A surface that mixes arginines with aromatic rings and other greasy side chains poses a double problem: a binder has to replace the water it strips from charged groups while fitting closely against the nonpolar ones. Such a site was the subject here, on the NADH:ubiquinone oxidoreductase intermediate-associated protein 30 domain-containing protein from Roseobacter. All structures and shifts in binding were computed from modelled interfaces, and none was measured.

The target sequence was: MPCCGLPTADGGKRQADPRPEPARAFEPIARVDRAHRRAIFFERTTSKGDEMRGIRGLAWAALLAVGLSATAAADDMVLEDFGDGASKRWQYAADTVMGGVSDGGAVVAMIDGQPGIRLTGTVSTVFNGGFIQVRRLLRDGLPAATTGIEMDVRGNDQRYYLFIRTSEMSRPWYYYGESFEACTSWQKVQLSLDSFERSHAHLSESIDPEEIISIAIVAFGRDHEADISVRRIALF

The starting design, a helical minibinder of 72 residues, was: NDEKLYKKHHKEFMKRFKKEYKEKGEKFTKFDFYKIADKQFDKALKDTGDKKKADEIMDKVEEDAKEWWDEQ

Here is the predicted structure of the unmutated complex.
Amino acid sequence: MPCCGLPTADGGKRQADPRPEPARAFEPIARVDRAHRRAIFFERTTSKGDEMRGIRGLAWAALLAVGLSATAAADDMVLEDFGDGASKRWQYAADTVMGGVSDGGAVVAMIDGQPGIRLTGTVSTVFNGGFIQVRRLLRDGLPAATTGIEMDVRGNDQRYYLFIRTSEMSRPWYYYGESFEACTSWQKVQLSLDSFERSHAHLSESIDPEEIISIAIVAFGRDHEADISVRRIALF
Amino acid sequence: NDEKLYKKHHKEFMKRFKKEYKEKGEKFTKFDFYKIADKQFDKALKDTGDKKKADEIMDKVEEDAKEWWDEQ
């Protein structure tokens, strides 16, 4: 949903809004996206140095406990309401884990009266970097009937991304991505799984919800200031 | 054949990797490494016609390169 239709009291400072080009722009930045996913992968940090966790869906779940997340559909397909344990379910990372210089953070907090997560920082593309993110691992994937992801989002009129990784991905820099704008007022953003673009042509053309191993909210791909809050993530 | 493809891709990857590493010095990052790896994977996929074989080749090539990098 673009925010550019919002009436602005034009003060003559119509910024060349850094709204990125559509999903095609990802291809030149695919290197950054691969590094971004490598950063996520390396962020899992092992006690044995830089061991790469290949593509192991279940083995990546920090919570090997019972598949409780699979039974959390009591609230009509809510995946994340940022209640108890949310700060442990979401991990912040920046491109600094790959040698970039972006700087930011994330907090789980009450945001305008409701629990949510807020990602803020300065994204810099120096050294071929260009991301900050929050990521959640999904131990048991998403229900097979899932057709999309809905989020309640507020931000700073910048373009952000939802990245999805699946268990077929043999390299940490593979992903499916879709972009959206984070308007200055709360909006529902609906992202159909069918609208995601694959980072590489040899990945499956469609996303199998049951094979999803992580989702990430990402500020990415250009120099900009990031400020995005998300209060609810649901499946449809 | 499989060994020939591995040796080809190893040689090409290491040549590009060492060249960029020398040129960038301390500015060489994991982003640079992954760019090189992705380009070489595309070549391996074209040579093999098989994603699984290309993955196997590049797993070994990347492991060799990381070992060399750790020694620098």
């Amino acid at each position: 949903m673009p925010c550019c239709g919002l009436p602005t009291a034009d003060g003559g400072k119509r910024q060349a809004d850094p709204r990125p080009e559509p999903a095609r722009a990802f291809e030149p930045i695919a290197r950054v996206d691969r590094a971004h996913r490598r950063a996520i992968f390396f962020e899992r940090t092992t006690s044995k140095g830089d061991e790469m966790r290949g593509i192991r869906g279940l083995a990546w779940a920090a919570l090997l406990a019972v598949g409780l997340s699979a039974t959390a559909a009591a609230d009509d397909m809510v995946l994340e309401d940022f209640g108890d344990g949310a700060s442990k379910r979401w991990q912040y990372a920046a491109d600094t884990v790959m040698g970039g210089v972006s700087d930011g953070g994330a907090v789980v907090a009450m945001i305008d009266g409701q629990p949510g997560i807020r990602l803020t920082g300065t994204v810099s593309t120096v050294f071929n970097g260009g991301f900050i993110q929050v990521r959640r691992l999904l131990r048991d994937g998403l229900p097979a009937a899932t057709t999309g992801i809905e989020m309640d989002v507020r931000g700073n009129d910048q373009r952000y991304y939802l990245f999805i990784r699946t268990s077929e991905m043999s390299r940490p820099w593979y992903y499916y991505g879709e972009s959206f704008e984070a308007c200055t007022s709360w909006q529902k953003v609906q992202l159909s799984l069918d609208s995601f673009e694959r980072s590489h042509a040899h990945l499956s053309e469609s996303i199998d919800p049951e094979e999803i191993i992580s989702i990430a909210i990402v500020a990415f791909g250009r120099d900009h200031e990031a400020d995005i809050s998300v209060r609810r993530i649901a499946l449809f | 054949n499989d060994e020939k493809l591995y040796k080809k891709h190893h040689k090409e990857f290491m040549k590009r990797f060492k060249k960029e590493y020398k040129e960038k010095g301390e500015k060489f990052t994991k982003f640079d490494f992954y760019k090189i790896a992705d380009k070489q994977f595309d070549k391996a996929l074209k040579d093999t016609g098989d994603k699984k074989k290309a993955d196997e080749i590049m797993d070994k090539v990347e492991e060799d390169a990381k070992e060399w990098w750790d020694e620098q």

Each mutant was made from the best design so far, the incumbent, and compared with it.

As a result of changing binder Asp38 to Gln and Asp55 to Ile, much predicted affinity was lost. Asp38, in the second helix, had hydrogen bonded to target Trp173 and His200. Asp55, in the third, had bonded to target Ser170 and formed a salt bridge with Arg171. The mutant could not be placed reliably on the target. Losing both carboxylates probably undid a polar anchor, though the blame could not be divided.

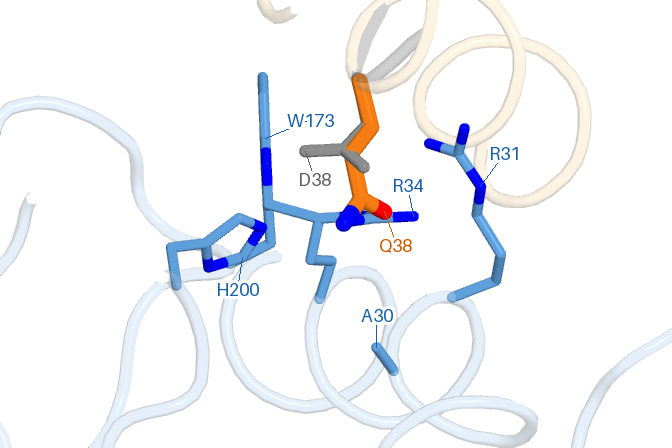
Asp38 to Gln, laid onto the earlier pose near target Trp173 and His200, with the old side chain gray, the new one orange and target residues blue. These views use one predicted model apiece and draw its polar contacts as dashes; the text follows the consensus of the predictions, so the two can differ.

Next came Lys66 to Leu, in the binder's third helix, and predicted binding improved. Neither side chain held a steady target contact, so the benefit seemed indirect. The pose shifted: binder Thr29 packed against target Phe127 and hydrogen bonded to its backbone, and binder Asp59 paired with target Arg37, while binder Ala37 eased away from target Trp173. Removing a positive charge near an arginine-rich helix may have helped. This mutant became the incumbent.

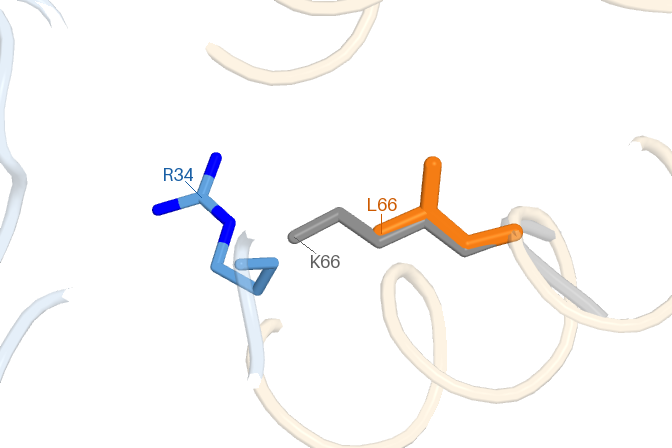
Lys66 to Leu near target Arg34, with the old binder laid onto the new pose.

Ala37 to Glu, in the second helix, rendered the binder more potent in the prediction. The alanine had only grazed target Trp173, whereas glutamate packed against that ring and formed a salt bridge with target Arg171. Binder Glu62 gave up its own bridge to Arg171, and binder Asp59 gained one to target Arg34. The longer side chain apparently filled unused space while offering a polar tip to the arginine. The change was kept.

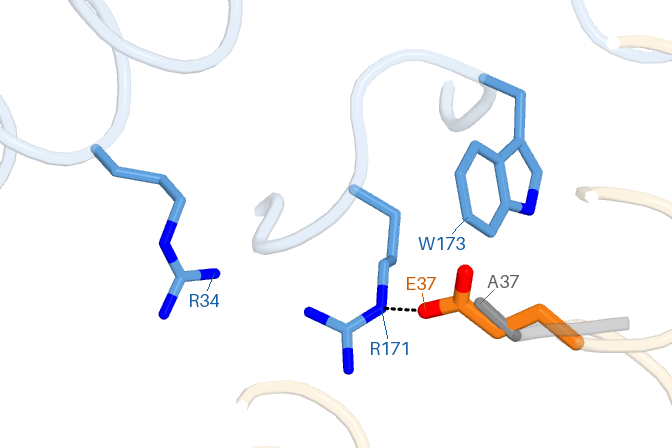
Ala37 to Glu, with target Arg34, Arg171 and Trp173.

As for Lys35 to Glu, also in the second helix, the binder was predicted to bind worse. The lysine lightly touched target Asn128, and the glutamate found no steady partner. The pose moved, breaking the bond from binder Thr29 to the backbone of target Phe127. Adding acid was evidently no general recipe, even against so many arginines.

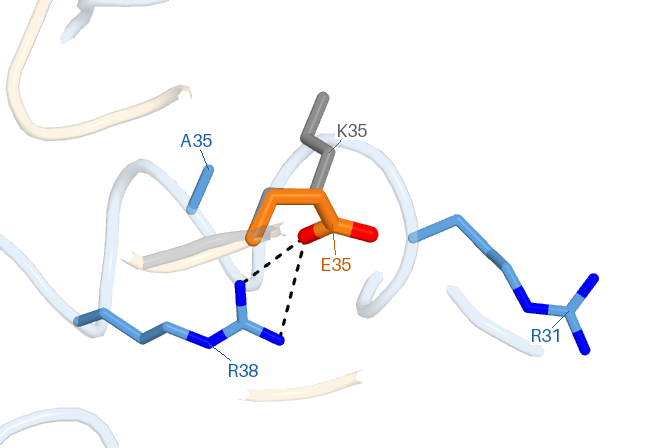
Lys35 to Glu near target Arg31 and Arg38, with the old binder laid onto the new pose.

When Phe31 to Trp was introduced into the incumbent, modelled binding was weakened. This phenylalanine, early in the second helix, nestled among target Asp95, Met98, Asn128, Gly129 and Phe131. Tryptophan lost touch with Asp95 and Gly129, the pose shifted, and binder Thr29 again lost its bond to target Phe127. The larger ring probably could not seat as well in the pocket.

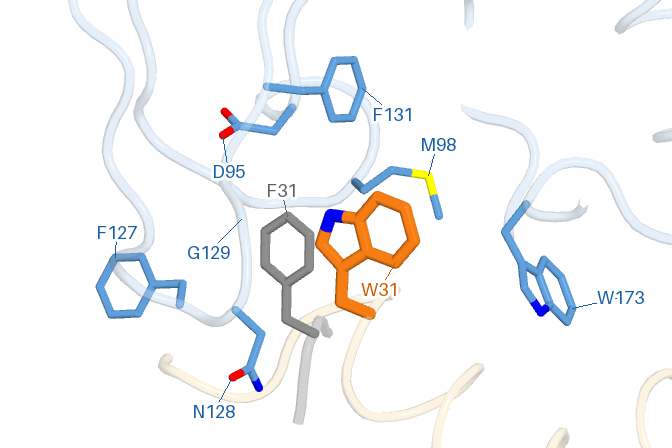
Phe31 to Trp among target Asp95, Met98, Asn128, Gly129 and Phe131.

As a result of Tyr34 to Thr in the binder's second helix and Met58 to Leu in its third, predicted affinity was gained. Tyrosine had lain against target Met98 and Trp173, and threonine retained only Trp173. Leucine, like methionine, merely brushed target Arg171. The pose shifted, but the contacts did not explain the gain, and neither change could be credited alone. Both were carried forward.

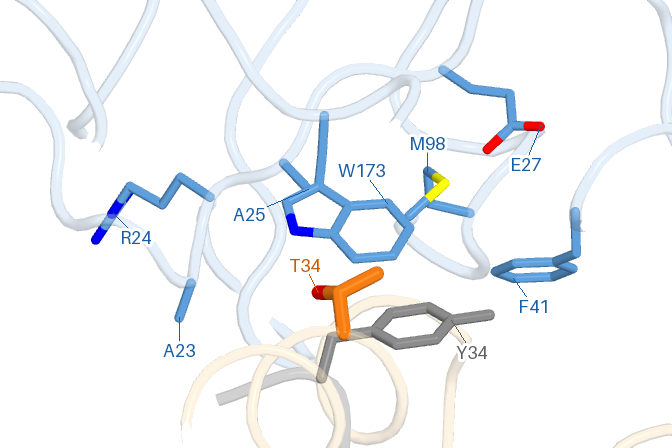
Tyr34 to Thr, with target Phe41, Met98 and Trp173.

The following mutant carried Phe41 to Met in the binder's second helix, and predicted binding worsened sharply. The phenyl ring had packed on target His202, while methionine made only glancing contact with target Arg171, Tyr174 and His202. In the shifted pose, binder Lys51 gained a salt bridge to target Glu168, but binder Lys27 left target Phe127. A flexible chain seemed a poor substitute for a flat, rigid ring against the histidine.

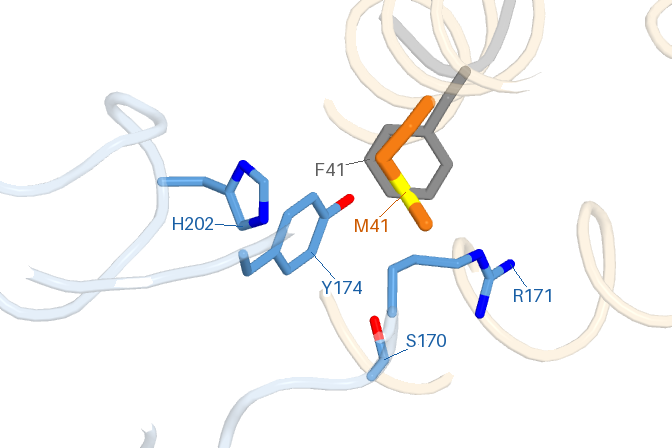
Binder Phe41 to Met, with target Arg171, Tyr174 and His202.

Lys35 to Leu rendered the binder far less potent in the model. Both side chains just reached target Asn128, and although the pose shifted, the contacts gave no clear cause. With both an acidic and a greasy replacement faring worse, the lysine's charge or long polar reach may have helped set the binder's orientation.

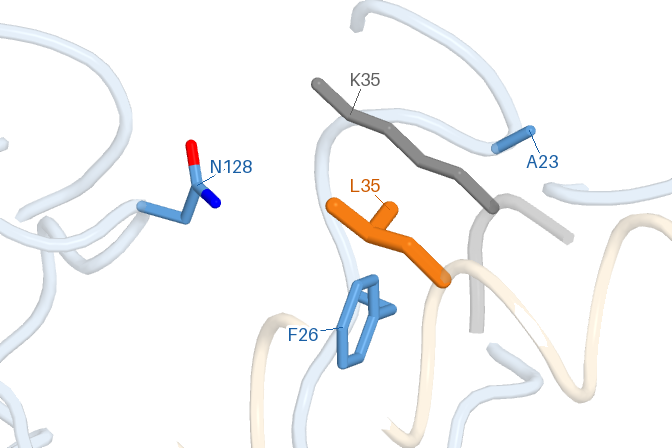
Lys35 to Leu, with target Ala23, Phe26 and Asn128.

As for Lys30 to Met, at the start of the second helix, the binder ended up with better predicted binding. Lysine had packed on target Phe41 and Met98, with a main-chain hydrogen bond to Met98. Methionine preserved all this and added target Arg37 and Ile40. The third helix also gained packing, with binder Glu62 on target Phe41, Trp69 on target Arg37 and Asp70 on target Arg34. An uncharged chain of similar length plausibly suited this greasy patch bordered by arginine. The mutant became the incumbent.

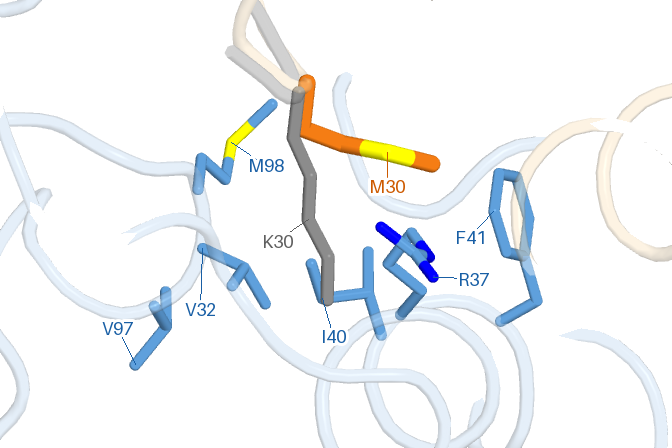
Lys30 to Met, with target Arg37, Ile40, Phe41 and Met98.

When Thr29 to Lys was introduced into the loop before the binder's second helix, computed binding was left essentially unchanged. Both residues packed on target Gly99 and Phe127. New contacts from binder Phe31 and Thr34 to target Met98 came alongside lost ones, from binder Leu66 to target Arg37 and from binder Asp70 to target Arg34. The trade appeared even, and threonine stayed.

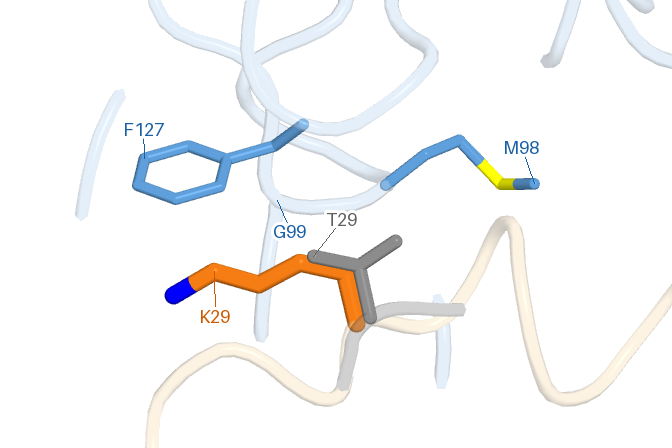
Thr29 to Lys, with target Met98, Gly99 and Phe127.

As a result of Glu26 to Lys, in the same loop, predicted affinity was neither gained nor lost. Either side chain only skimmed target Arg31. Reversing a charge probably mattered little at this fringe, where no salt bridge had formed. The incumbent stood.

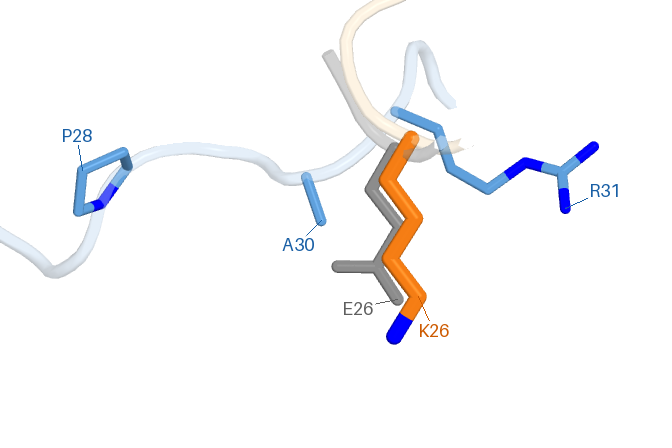
Glu26 to Lys, with target Pro28, Ala30 and Arg31.

Asp32 to Asn and Thr34 to Tyr were then made together in the binder's second helix, and predicted binding worsened. The aspartate's hydrogen bond to target Asn128 dwindled to a faint touch. Tyrosine regained target Met98, but binder Met30 lost target Ile40 and binder Asp70 lost its bridge to target Arg34. Either the weaker hydrogen bond acceptor or the returning bulk could have been responsible.

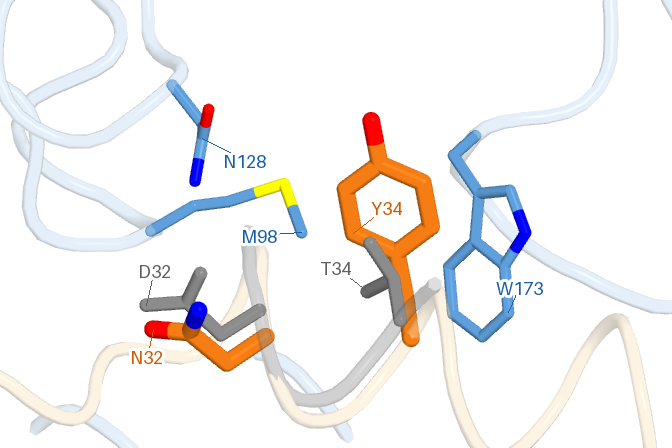
Thr34 to Tyr and Asp32 to Asn, with target Met98, Asn128 and Trp173.

Asp59 to Glu, in the third helix, rendered the binder less potent by prediction. In the incumbent, the aspartate bridged target Arg44 and Arg171. Glutamate left both and paired with target Lys48. Since the charge was the same, the extra methylene had presumably carried the carboxylate past the spot where it could serve both arginines.

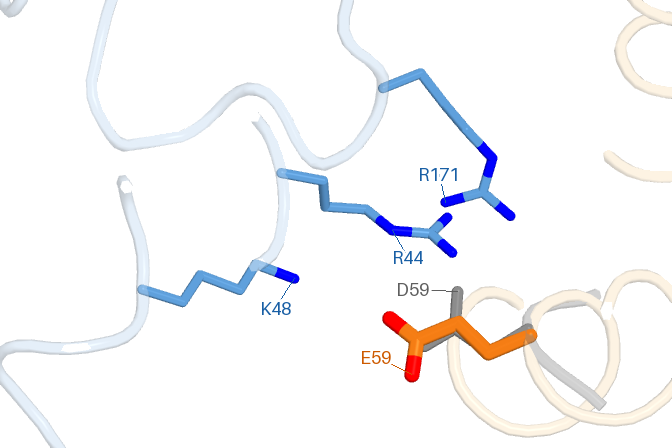
Asp59 to Glu, with target Arg44, Lys48 and Arg171.

As for Phe31 to Gly combined with Asp70 to Leu, the binder was predicted to bind far worse, and no dependable pose emerged. Glycine removed the ring that filled the pocket by target Met98 and Phe131, and it also tends to loosen helices. Leucine removed the charge through which Asp70, at the end of the third helix, paired with target Arg34, Arg37 and Arg38. Either loss might have sufficed.

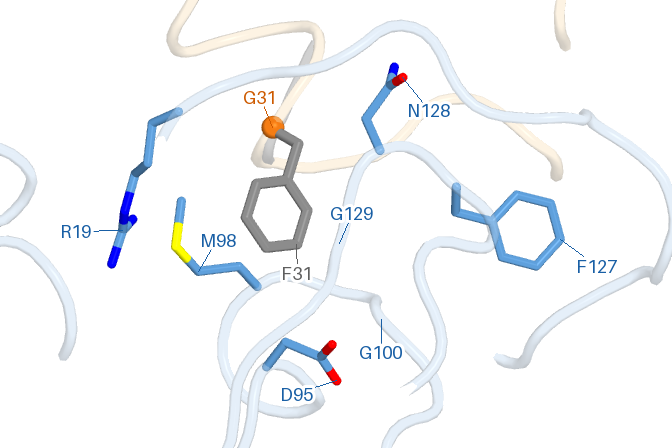
Phe31 to Gly, laid onto the earlier pose among target Asp95, Met98, Asn128 and Gly129.

When Tyr21 to Phe was introduced into the binder's first helix, modelled binding stayed much the same. Both rings made only marginal contact with target Arg31, so the hydroxyl apparently contributed little. The change was not adopted.

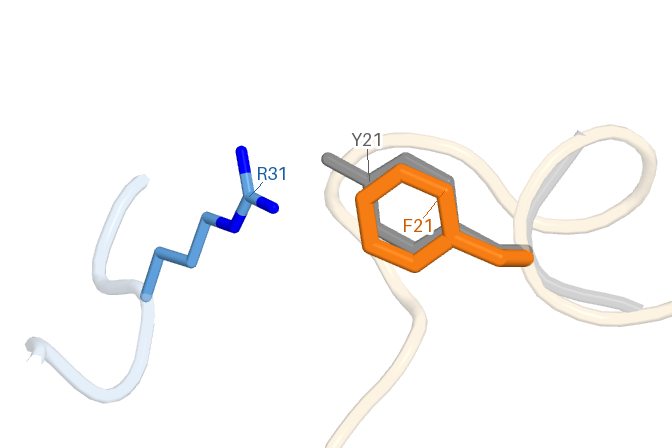
Tyr21 to Phe beside target Arg31.

As a result of Leu58 to Trp, in the third helix, predicted affinity fell steeply. Tryptophan touched target Arg171 no more firmly than leucine had. The pose shifted, pulling binder Met30 off target Ile40 and Phe41 and breaking the bond from binder Lys51 to the backbone of target His202. The bulky ring may have disturbed the binder's helix packing or its seating on the target.

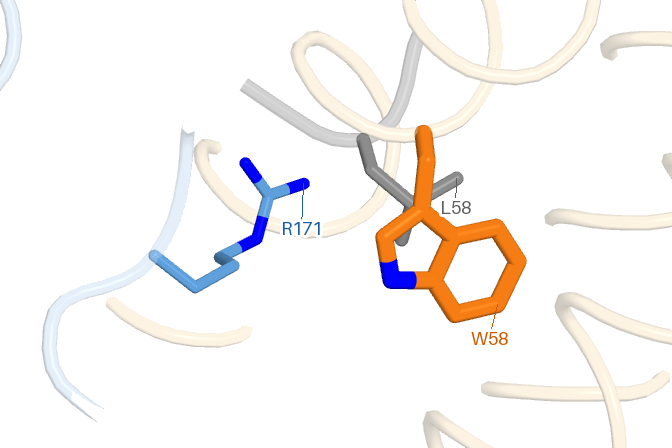
Leu58 to Trp beside target Arg171.

With Glu37 to Tyr in the binder's second helix, predicted binding held. Tyrosine replaced the salt bridge to target Arg171 with a hydrogen bond and packing, and still lay against target Trp173. Binder Asp38 lost its packing on Trp173, and binder Asp70 traded its salt bridge to target Arg34 for a backbone hydrogen bond. Reaching Arg171 and Trp173 seemed to matter more here than charge. Glutamate was retained.

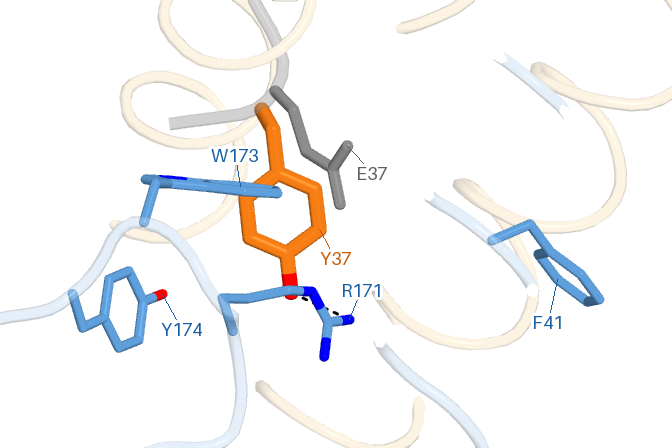
Glu37 to Tyr, with target Arg171, Trp173 and Tyr174.

The best design overall carried Lys30 to Met, Tyr34 to Thr, Ala37 to Glu, Met58 to Leu and Lys66 to Leu. It was predicted to bind far better than the start, through a confidently modelled interface in which Leu66 now packed on target Arg37 and Phe41.

Its sequence was: NDEKLYKKHHKEFMKRFKKEYKEKGEKFTMFDFTKIEDKQFDKALKDTGDKKKADEILDKVEEDALEWWDEQ

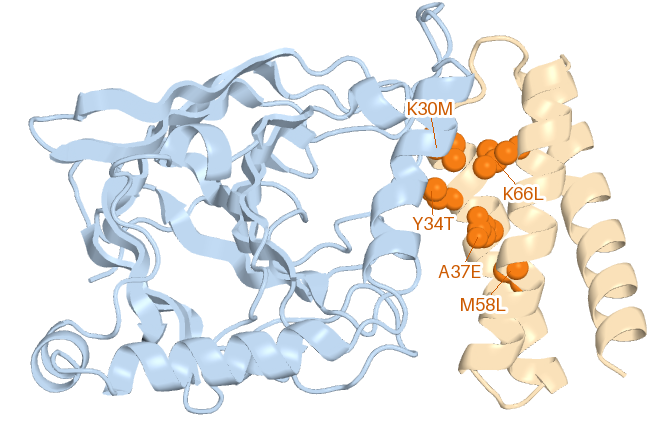
The final complex, with the target pale blue, the binder pale orange and the side chains that differ from the start as orange spheres.

The predictions favored close nonpolar fits along the binder's second helix: methionine at 30 against target Ile40, Phe41 and Met98, phenylalanine at 31 in the pocket by target Phe131, and another at 41 against target His202. Binder position 37 did best with a side chain long and polar enough to engage target Trp173 and Arg171. Thr34 and Leu58 were favored as a pair.

Around these, the favored design placed acids precisely. Binder Asp59 sat between target Arg44 and Arg171, with leucine preferred to lysine further along at 66. Binder Asp32 met target Asn128, Asp38 met target Trp173 and His200, Asp55 met target Ser170 and Arg171, and Asp70 met the arginine-rich helix, although these aspartates were changed only alongside other residues. Binder positions 21, 26 and 29 tolerated the substitutions tried. The predictions argued against tryptophan at 31 or 58, methionine at 41, a longer acid at 59, and replacing Lys35 with glutamate or leucine, however slight its contact looked.